# Reading a nanobody's interface with an SRPBCC protein

The target is an SRPBCC domain-containing protein from a Leptospiraceae bacterium: MALLDRAKEEVRAEIYEVEVIRASVREVFEAMTNARIIDEWGAGPSRFQARPGGKFFLWDGEMFGMVCEVQAPVRIVYTLREHWWDPDWKDSMVCWTLKEVDRGTELTLSHSGLPGRKVREAHRDGWGEYFLGPMKAYLEYSRS

The starting binder is a nanobody (VHH): EVQLVESGGGLVQAGGSLRLSCVASGITINDFEQAWYRQPPGNERDWVATILDGRTFYADSVKGRFTVSRDNAKNTLYLQMNSLEPEDTATYYCWDGEDGIWGQGTLVTVSS

The two are predicted to dock like this:
Amino acid sequence: MALLDRAKEEVRAEIYEVEVIRASVREVFEAMTNARIIDEWGAGPSRFQARPGGKFFLWDGEMFGMVCEVQAPVRIVYTLREHWWDPDWKDSMVCWTLKEVDRGTELTLSHSGLPGRKVREAHRDGWGEYFLGPMKAYLEYSRS
Amino acid sequence: EVQLVESGGGLVQAGGSLRLSCVASGITINDFEQAWYRQPPGNERDWVATILDGRTFYADSVKGRFTVSRDNAKNTLYLQMNSLEPEDTATYYCWDGEDGIWGQGTLVTVSS
């Protein structure tokens, strides 16, 4: 199941990233979905309603969307857009999966449906610089 | 019946002001995202302003001149437009993100 799902997600994703984080699956999942913790590691101010149909925003509303699926603590799927996108454009889709590995969590990002190459490149660079990097540093170095 | 109805458009001289209203019926404007867009004659629709959970965002072309606001008691979204320029001429639409619906639009014409 998980291996086939990863292969399908990799083929369809415009952005696909894998990180190993030295923290438990539950700790990583909570850092991605609990607004207090999101604000602590640097993607705030935020709001995050981690349930199907729940709304969220990150970085004071620069990125926002609606939660589509939650399988805590191993999977979350949500839409993602910026305020200047035309509402008749389809929102992009973000899928996070989390898998326990030796001494940590393998976190996989799959992001598809981005509107054009410039937006895609900006989001690819932004995930590493403003999300994955800071969150990993927080989870591995700041909390103990 | 669910609908959004814009009003307040019209002909105005450059430098003037208008306040647009968007009244909702059949739904409650009380949630995540509402926005104003505009479509200049013969052009694509452009984003103007968003109100998102009490936060406001503006296109660069209108910053400092336009203000979006919401009155939950009146179920109404507003756009205050000051220092209007001929380039602001467009049909203005409100949009509600909770239900994904558009208003029918109100025309603003700014003459020099």

The site spans target strands carrying Arg47, Lys55, Phe57 and Phe64, and loops carrying Asp60 and His83 through Asp88. The nanobody's CDR loops mainly face the strands and Asp60, while its framework meets the His83 loop.

All mutations are in the binder, numbered sequentially rather than by an antibody scheme. Each design is compared with the working design, the best so far. Every structure and outcome here is a computed prediction, and real binding may differ.

## 1. Asp53 to Asn

Q: True or false: Asp53 to Asn, in CDR2, barely changes predicted binding.

A: False; predicted binding deteriorates. Asp53 forms a salt bridge with target Arg47 and rests against target Phe57. Asn keeps the shape but drops the charge, which probably matters: the model cannot place this variant reliably.

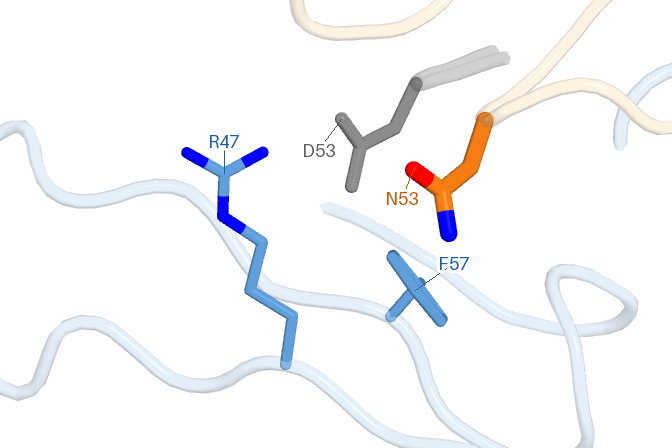
Asp53 to Asn near target Arg47 and Phe57, with the old side chain gray, the new one orange and target residues blue. Each close-up shows one of several predicted models, with close polar atoms joined by dashes; the text goes by what most predictions agree on, which may be fewer bonds.

## 2. Asp53 to Arg

Q: What would you anticipate from Asp53 to Arg?

A: A predicted decline. The binding geometry is again uncertain, but a positive charge beside target Arg47 plausibly turns attraction into repulsion.

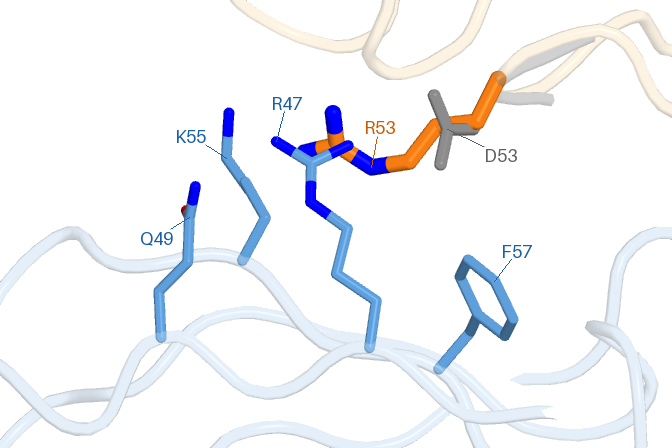
Asp53 to Arg, laid onto the earlier design's pose, near target Arg47, Lys55 and Phe57.

## 3. Glu33 to Ser, Leu52 to His, Phe57 to Gln

Q: Would Glu33 to Ser in CDR1, with Leu52 to His and Phe57 to Gln in CDR2, leave predicted binding unaffected?

A: No, it drops sharply. Glu33 pairs with target Arg81, Leu52 touches target Gly61 and Phe64, and binder Phe57 covers target Asp60, Gly61 and His83. No dependable complex emerges, and we cannot single out a culprit.

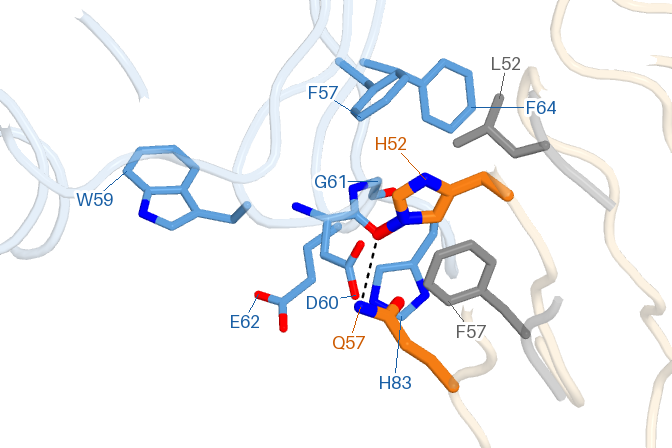
Leu52 to His and Phe57 to Gln near target Asp60, Gly61, Phe64 and His83.

## 4. Phe32 to Asp

Q: True or false: Phe32 to Asp, in CDR1, makes little difference.

A: False; modelled binding weakens. Phe32 lies against target Lys55, Phe56 and Phe64. The variant has no trustworthy placement, perhaps because a small acid cannot replace that nonpolar surface.

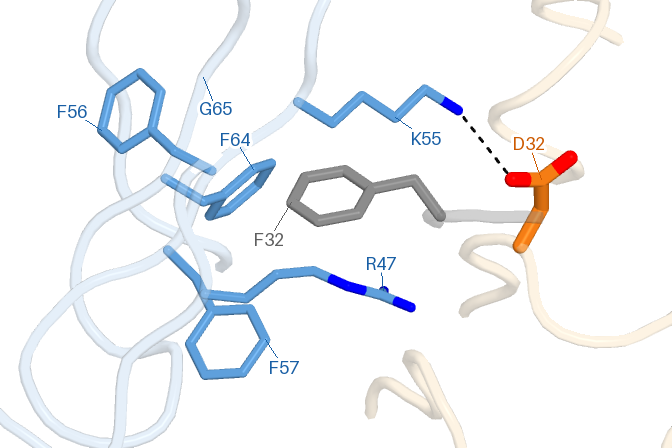
Phe32 to Asp near target Lys55, Phe56 and Phe64.

## 5. Phe32 to Arg

Q: If you tried Phe32 to Arg, what would you expect?

A: A decline in predicted binding, again without a settled geometry. Both charges fare poorly, suggesting that this patch prefers a hydrophobic ring.

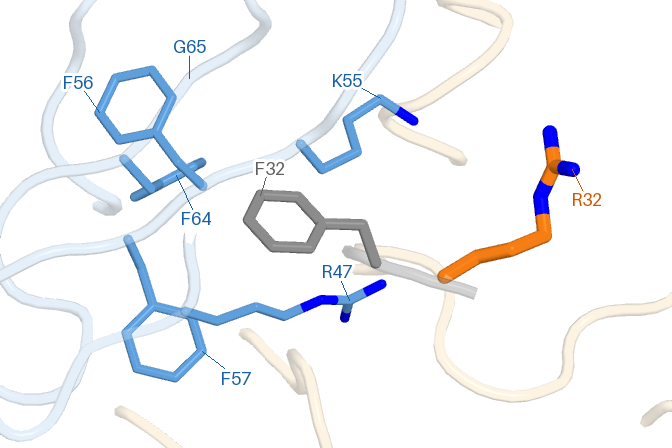
Phe32 to Arg, laid onto the earlier design's pose, near target Lys55, Phe56 and Phe64.

## 6. Asp53 to Gln

Q: Is it true that Asp53 to Gln leaves predicted binding unaffected?

A: No, it drops, and the binder's position is uncertain. Like Asn, Gln gives up the charge pairing with target Arg47, apparently without offering enough in return.

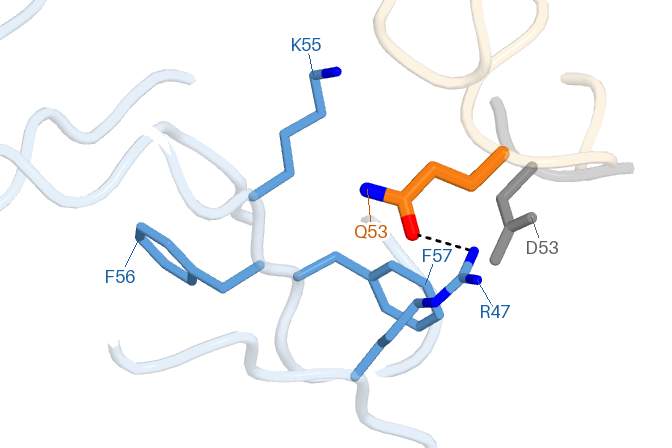
Asp53 to Gln near target Arg47 and Phe57.

## 7. Glu98 to Asp

Q: True or false: Glu98 to Asp, in CDR3, changes very little.

A: False; predicted binding improves greatly. Both acids form a salt bridge with target Lys55, and binder Phe32 now also touches target Arg47. The shorter side chain may hold the charge pair more firmly, but the contacts hardly explain so large a gain. The working design now carries Asp98.

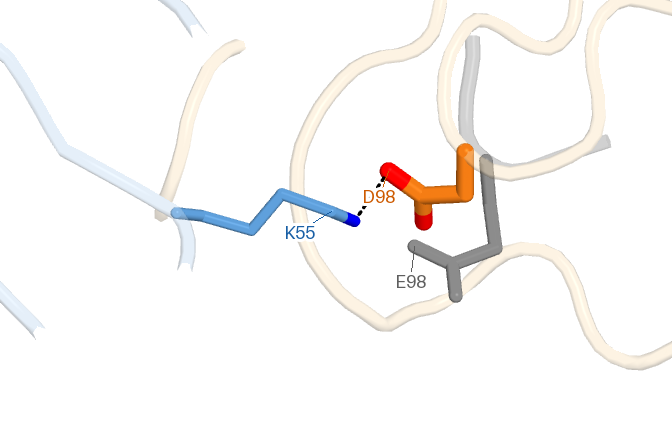
Glu98 to Asp beside target Lys55.

## 8. Asp53 to Trp

Q: What outcome would you anticipate for Asp53 to Trp?

A: Essentially no predicted change. The salt bridge goes, but the indole spreads across target Arg47, Gln49, Lys55, Phe56 and Phe57, while binder Phe32 loses touch with target Arg47 and Phe57. Broad packing seems to compensate for the lost charge. Asp53 stays.

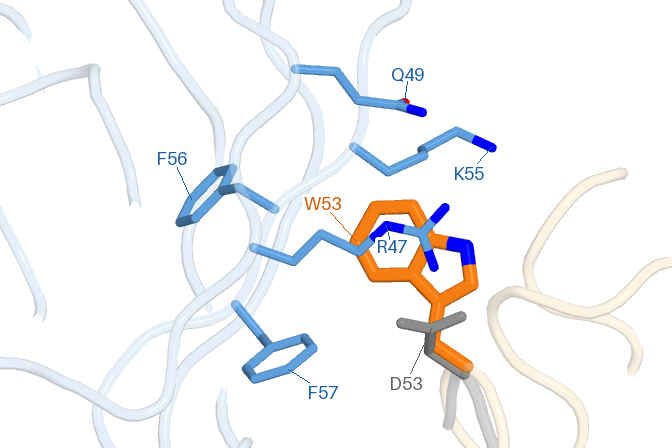
Asp53 to Trp against target Arg47, Gln49, Lys55, Phe56 and Phe57.

## 9. Leu52 to Val, Arg55 to Ala, Phe57 to Asn

Q: Would Leu52 to Val, Arg55 to Ala and Phe57 to Asn, all in CDR2, leave predicted binding unaffected?

A: Yes, essentially. Val52 still touches target Phe57 and Phe64, while Ala55 forfeits the salt bridge to target Asp60. Asn57 and binder Thr50 gain hydrogen bonds to the backbone of target Asp60 and His83, respectively, possibly offsetting the losses. Nothing is carried forward.

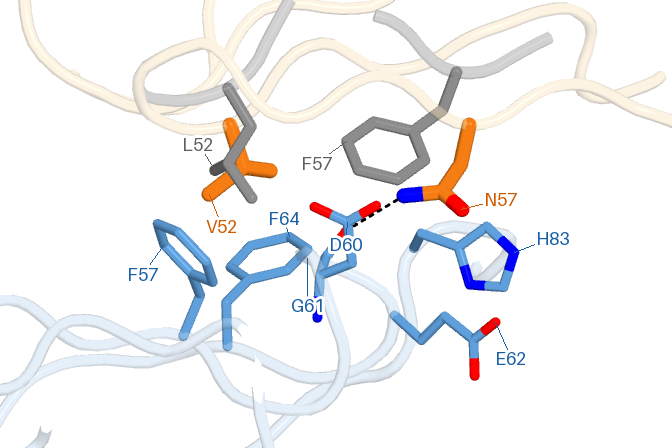
Phe57 to Asn and Leu52 to Val near target Phe57, Asp60, Phe64 and His83.

## 10. Leu52 to Phe, Arg55 to Asp, Phe57 to Leu

Q: True or false: Leu52 to Phe, Arg55 to Asp and Phe57 to Leu together have little effect.

A: False; predicted binding deteriorates severely, with no reliable arrangement of the complex. Asp55 would face target Asp60 with a like charge, a plausible problem, though the other mutations may contribute.

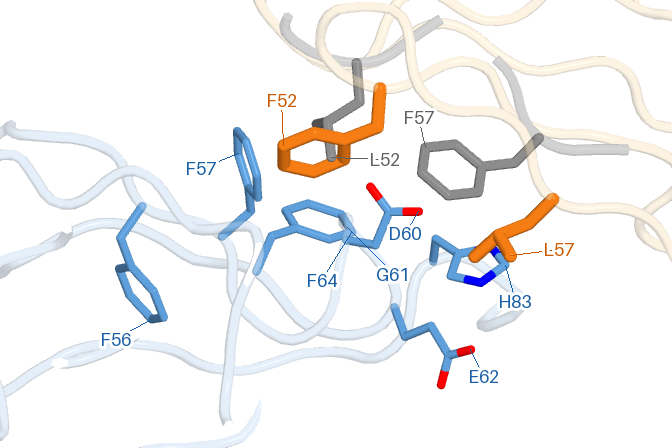
Leu52 to Phe and Phe57 to Leu near target Phe57, Gly61, Phe64 and His83.

## 11. Asp53 to Tyr, Arg55 to Ser, Phe57 to Asn

Q: What would you expect from Asp53 to Tyr, Arg55 to Ser and Phe57 to Asn?

A: A steep predicted decline. Tyr53 leans on target Arg47 and Phe57, while Ser55 and Asn57 hydrogen-bond to target Asp60. The salt bridges to Arg47 and Asp60 both vanish. Earlier designs tolerate losing either, so losing both may be too costly in this combination.

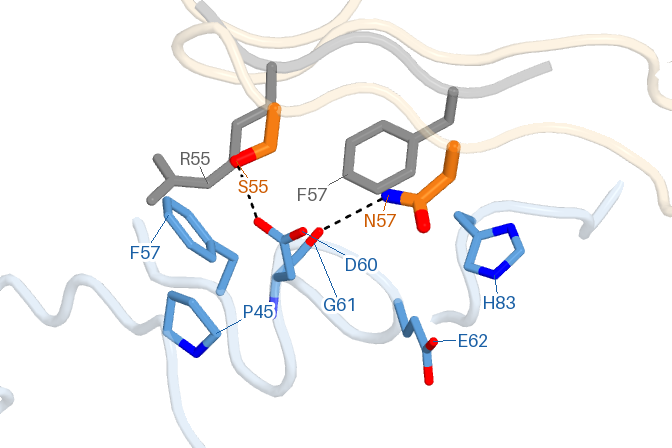
Phe57 to Asn and Arg55 to Ser near target Asp60, Gly61 and His83.

## 12. Glu33 to Val, Leu52 to Ser

Q: Is it true that Glu33 to Val with Leu52 to Ser leaves predicted binding unaffected?

A: Yes, essentially. Val33 touches target Phe64 as Glu33 does. Ser52 exchanges nonpolar contacts for hydrogen bonds to target Asp60, apparently an even trade. The working design stands.

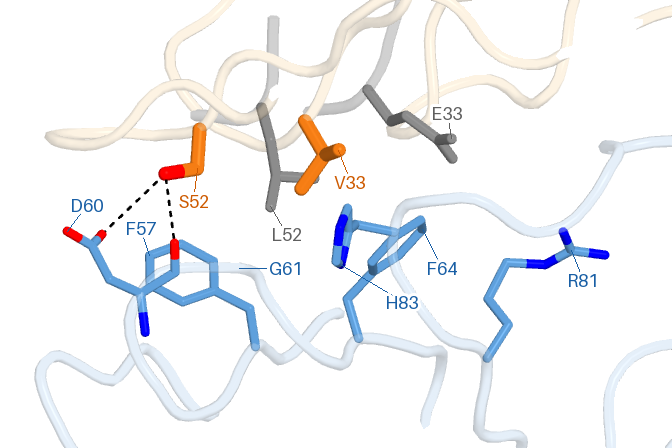
Leu52 to Ser and Glu33 to Val near target Asp60, Gly61 and Phe64.

## 13. Phe32 to Trp, Leu52 to Met, Asp53 to Tyr

Q: True or false: Phe32 to Trp, Leu52 to Met and Asp53 to Tyr together change little.

A: False; predicted binding improves. Trp32 keeps target Lys55 and shifts from Arg47, Phe56 and Phe57 toward Phe64 and Gly65. Met52 touches target Phe57 and Phe64, and Tyr53 meets target Arg47 and Phe57 without a salt bridge. Larger rings may cover the strands better, although no mutation is isolated. All three join the working design.

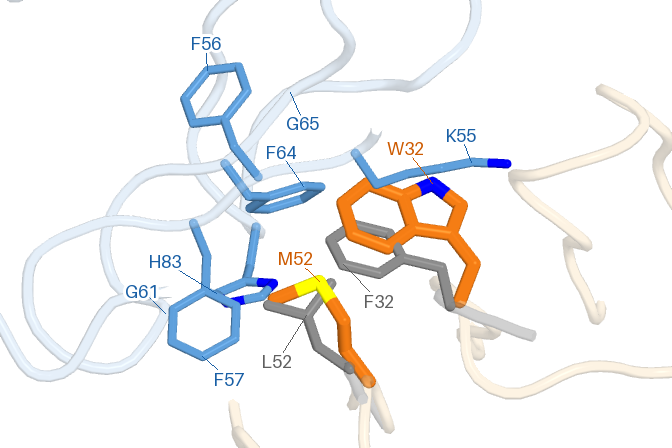
Phe32 to Trp and Leu52 to Met near target Lys55, Phe57, Phe64 and Gly65.

## 14. Trp32 to Phe, Glu33 to Ile, Tyr53 to Val

Q: What would you anticipate from Trp32 to Phe, Glu33 to Ile and Tyr53 to Val?

A: A large predicted decline. Ile33 keeps target Phe64, but Phe32 trades target Gly65 for Phe56, and Val53 only grazes target Arg47. Framework Tyr37 also loses hydrogen bonds to target Arg81 and His83. Shrinking two aromatic side chains probably leaves the strands poorly covered.

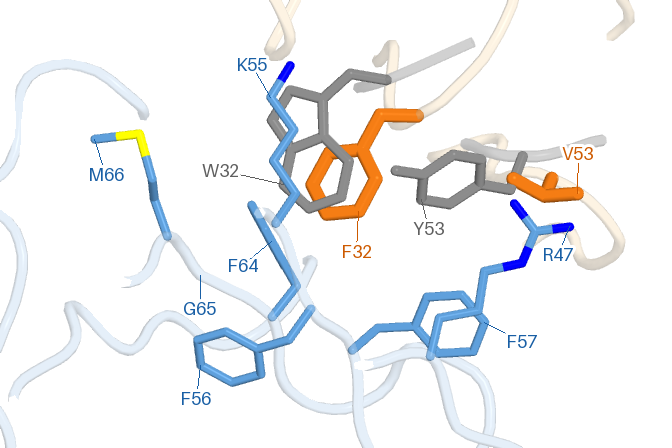
Trp32 to Phe and Tyr53 to Val near target Arg47, Lys55, Phe57 and Phe64.

## 15. Tyr53 to His

Q: Would Tyr53 to His leave predicted binding unaffected?

A: No, it drops. His53 keeps both target neighbours, Arg47 and Phe57, and even hydrogen-bonds to Arg47, but binder Trp32 loses target Phe64 and Gly65. A smaller, more polar ring seems to support the surrounding packing less well.

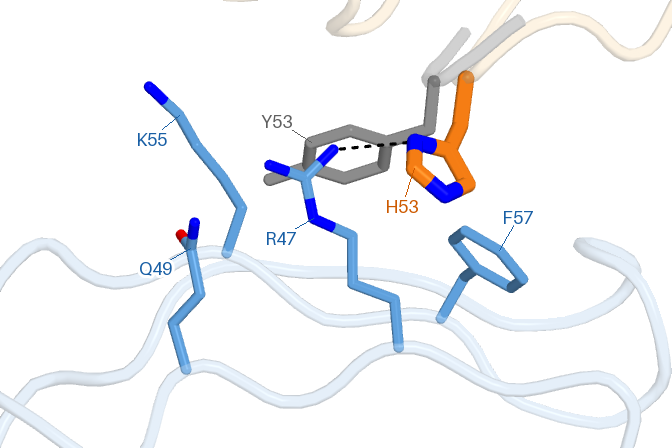
Tyr53 to His near target Arg47 and Phe57.

## 16. Tyr53 to Gln, Arg55 to Met

Q: True or false: Tyr53 to Gln with Arg55 to Met has little effect.

A: False; modelled binding deteriorates greatly. Gln53 hydrogen-bonds to target Arg47 instead of lying against it. Met55 still touches target Phe57 but cannot form a salt bridge with Asp60. The lost ring and lost charge may both contribute.

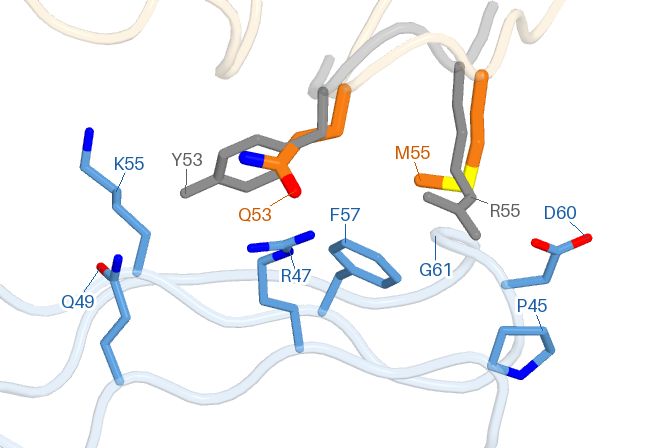
Tyr53 to Gln and Arg55 to Met near target Arg47, Phe57 and Asp60.

## 17. Glu33 to Tyr, Tyr53 to Trp

Q: If you tried Glu33 to Tyr with Tyr53 to Trp, what would you expect?

A: A predicted improvement. Tyr33 retains the contact with target Phe64, and Trp53 extends beyond target Arg47 and Phe57 to Gln49, Lys55 and Phe56. Binder Met52 also reaches target Gly61. Wider coverage is a plausible reason, but Trp53 alone only matches Asp in design 8, so credit stays with the pair. Both enter the working design.

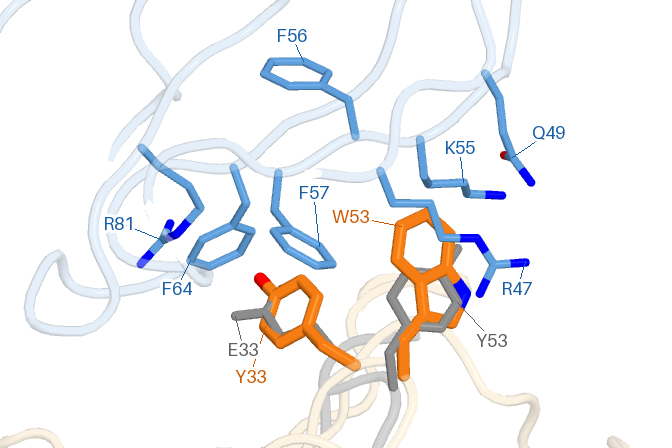
Tyr53 to Trp and Glu33 to Tyr near target Arg47, Gln49, Phe57 and Phe64.

## 18. Trp32 to Phe, Gln34 to Leu, Phe57 to Asn

Q: Would Trp32 to Phe, Gln34 to Leu and Phe57 to Asn leave predicted binding unaffected?

A: No, it falls steeply. Phe32 keeps target Lys55 and Phe64 but loses Phe56, Gly65 and Met66. CDR1 position 34 makes no lasting target contact either way. Asn57 bonds to the backbone of target Asp60, but it and binder Thr50 lose target His83. Reduced packing in both places probably contributes.

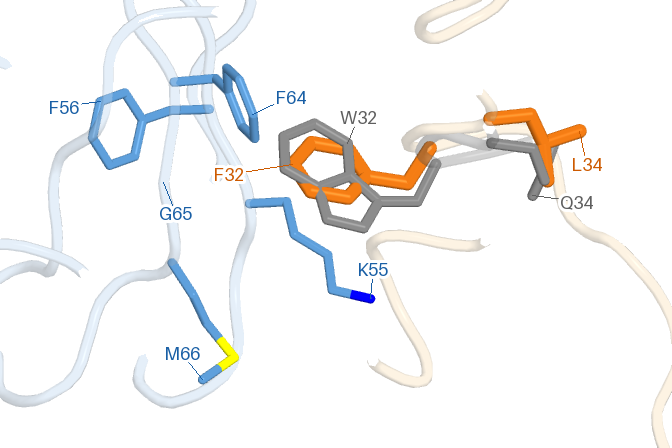
Trp32 to Phe and Gln34 to Leu, with target Lys55, Phe56, Phe64, Gly65 and Met66.

## What this target wants

Design 17 is the best overall, with a confidently modelled interface and predicted binding far better than the start. It carries Trp32, Tyr33, Met52, Trp53 and Asp98: EVQLVESGGGLVQAGGSLRLSCVASGITINDWYQAWYRQPPGNERDWVATIMWGRTFYADSVKGRFTVSRDNAKNTLYLQMNSLEPEDTATYYCWDGDDGIWGQGTLVTVSS

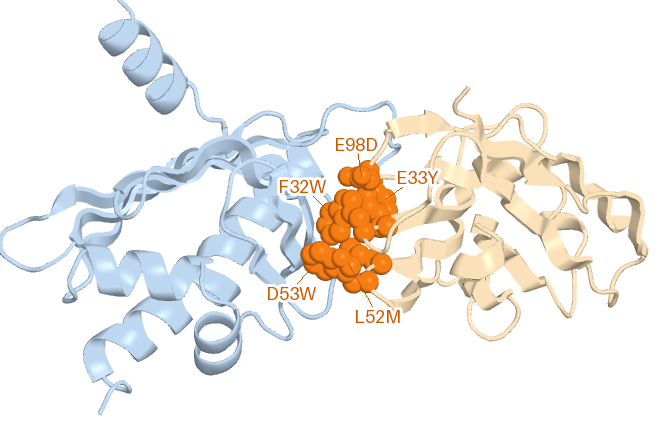
The final complex, with the target pale blue, the binder pale orange and side chains that differ from the start as orange spheres.

The predictions favor large aromatics over the target's strands: Trp32 against Lys55, Phe64 and their neighbours, and Trp53 across Arg47 and Phe57. Binder positions 33 and 52 look more tolerant, with Tyr and Met preferred as parts of combinations. The clearest single gain is the short acid Asp98, paired with target Lys55.

Binder Arg55, opposite target Asp60, and binder Phe57, over target His83, seem worth keeping, although one design replaces both without predicted cost. Framework Tyr37, Arg45, Trp47 and Trp102, with CDR3 Trp95, hold the target loop from His83 to Asp88 through aromatic packing, hydrogen bonds and salt bridges; none is tested by mutation.

The predictions argue against a charge at binder position 32, against Asn, Gln, Arg or His at 53 and, more tentatively, against an acid at 55 or shrinking several interface side chains together.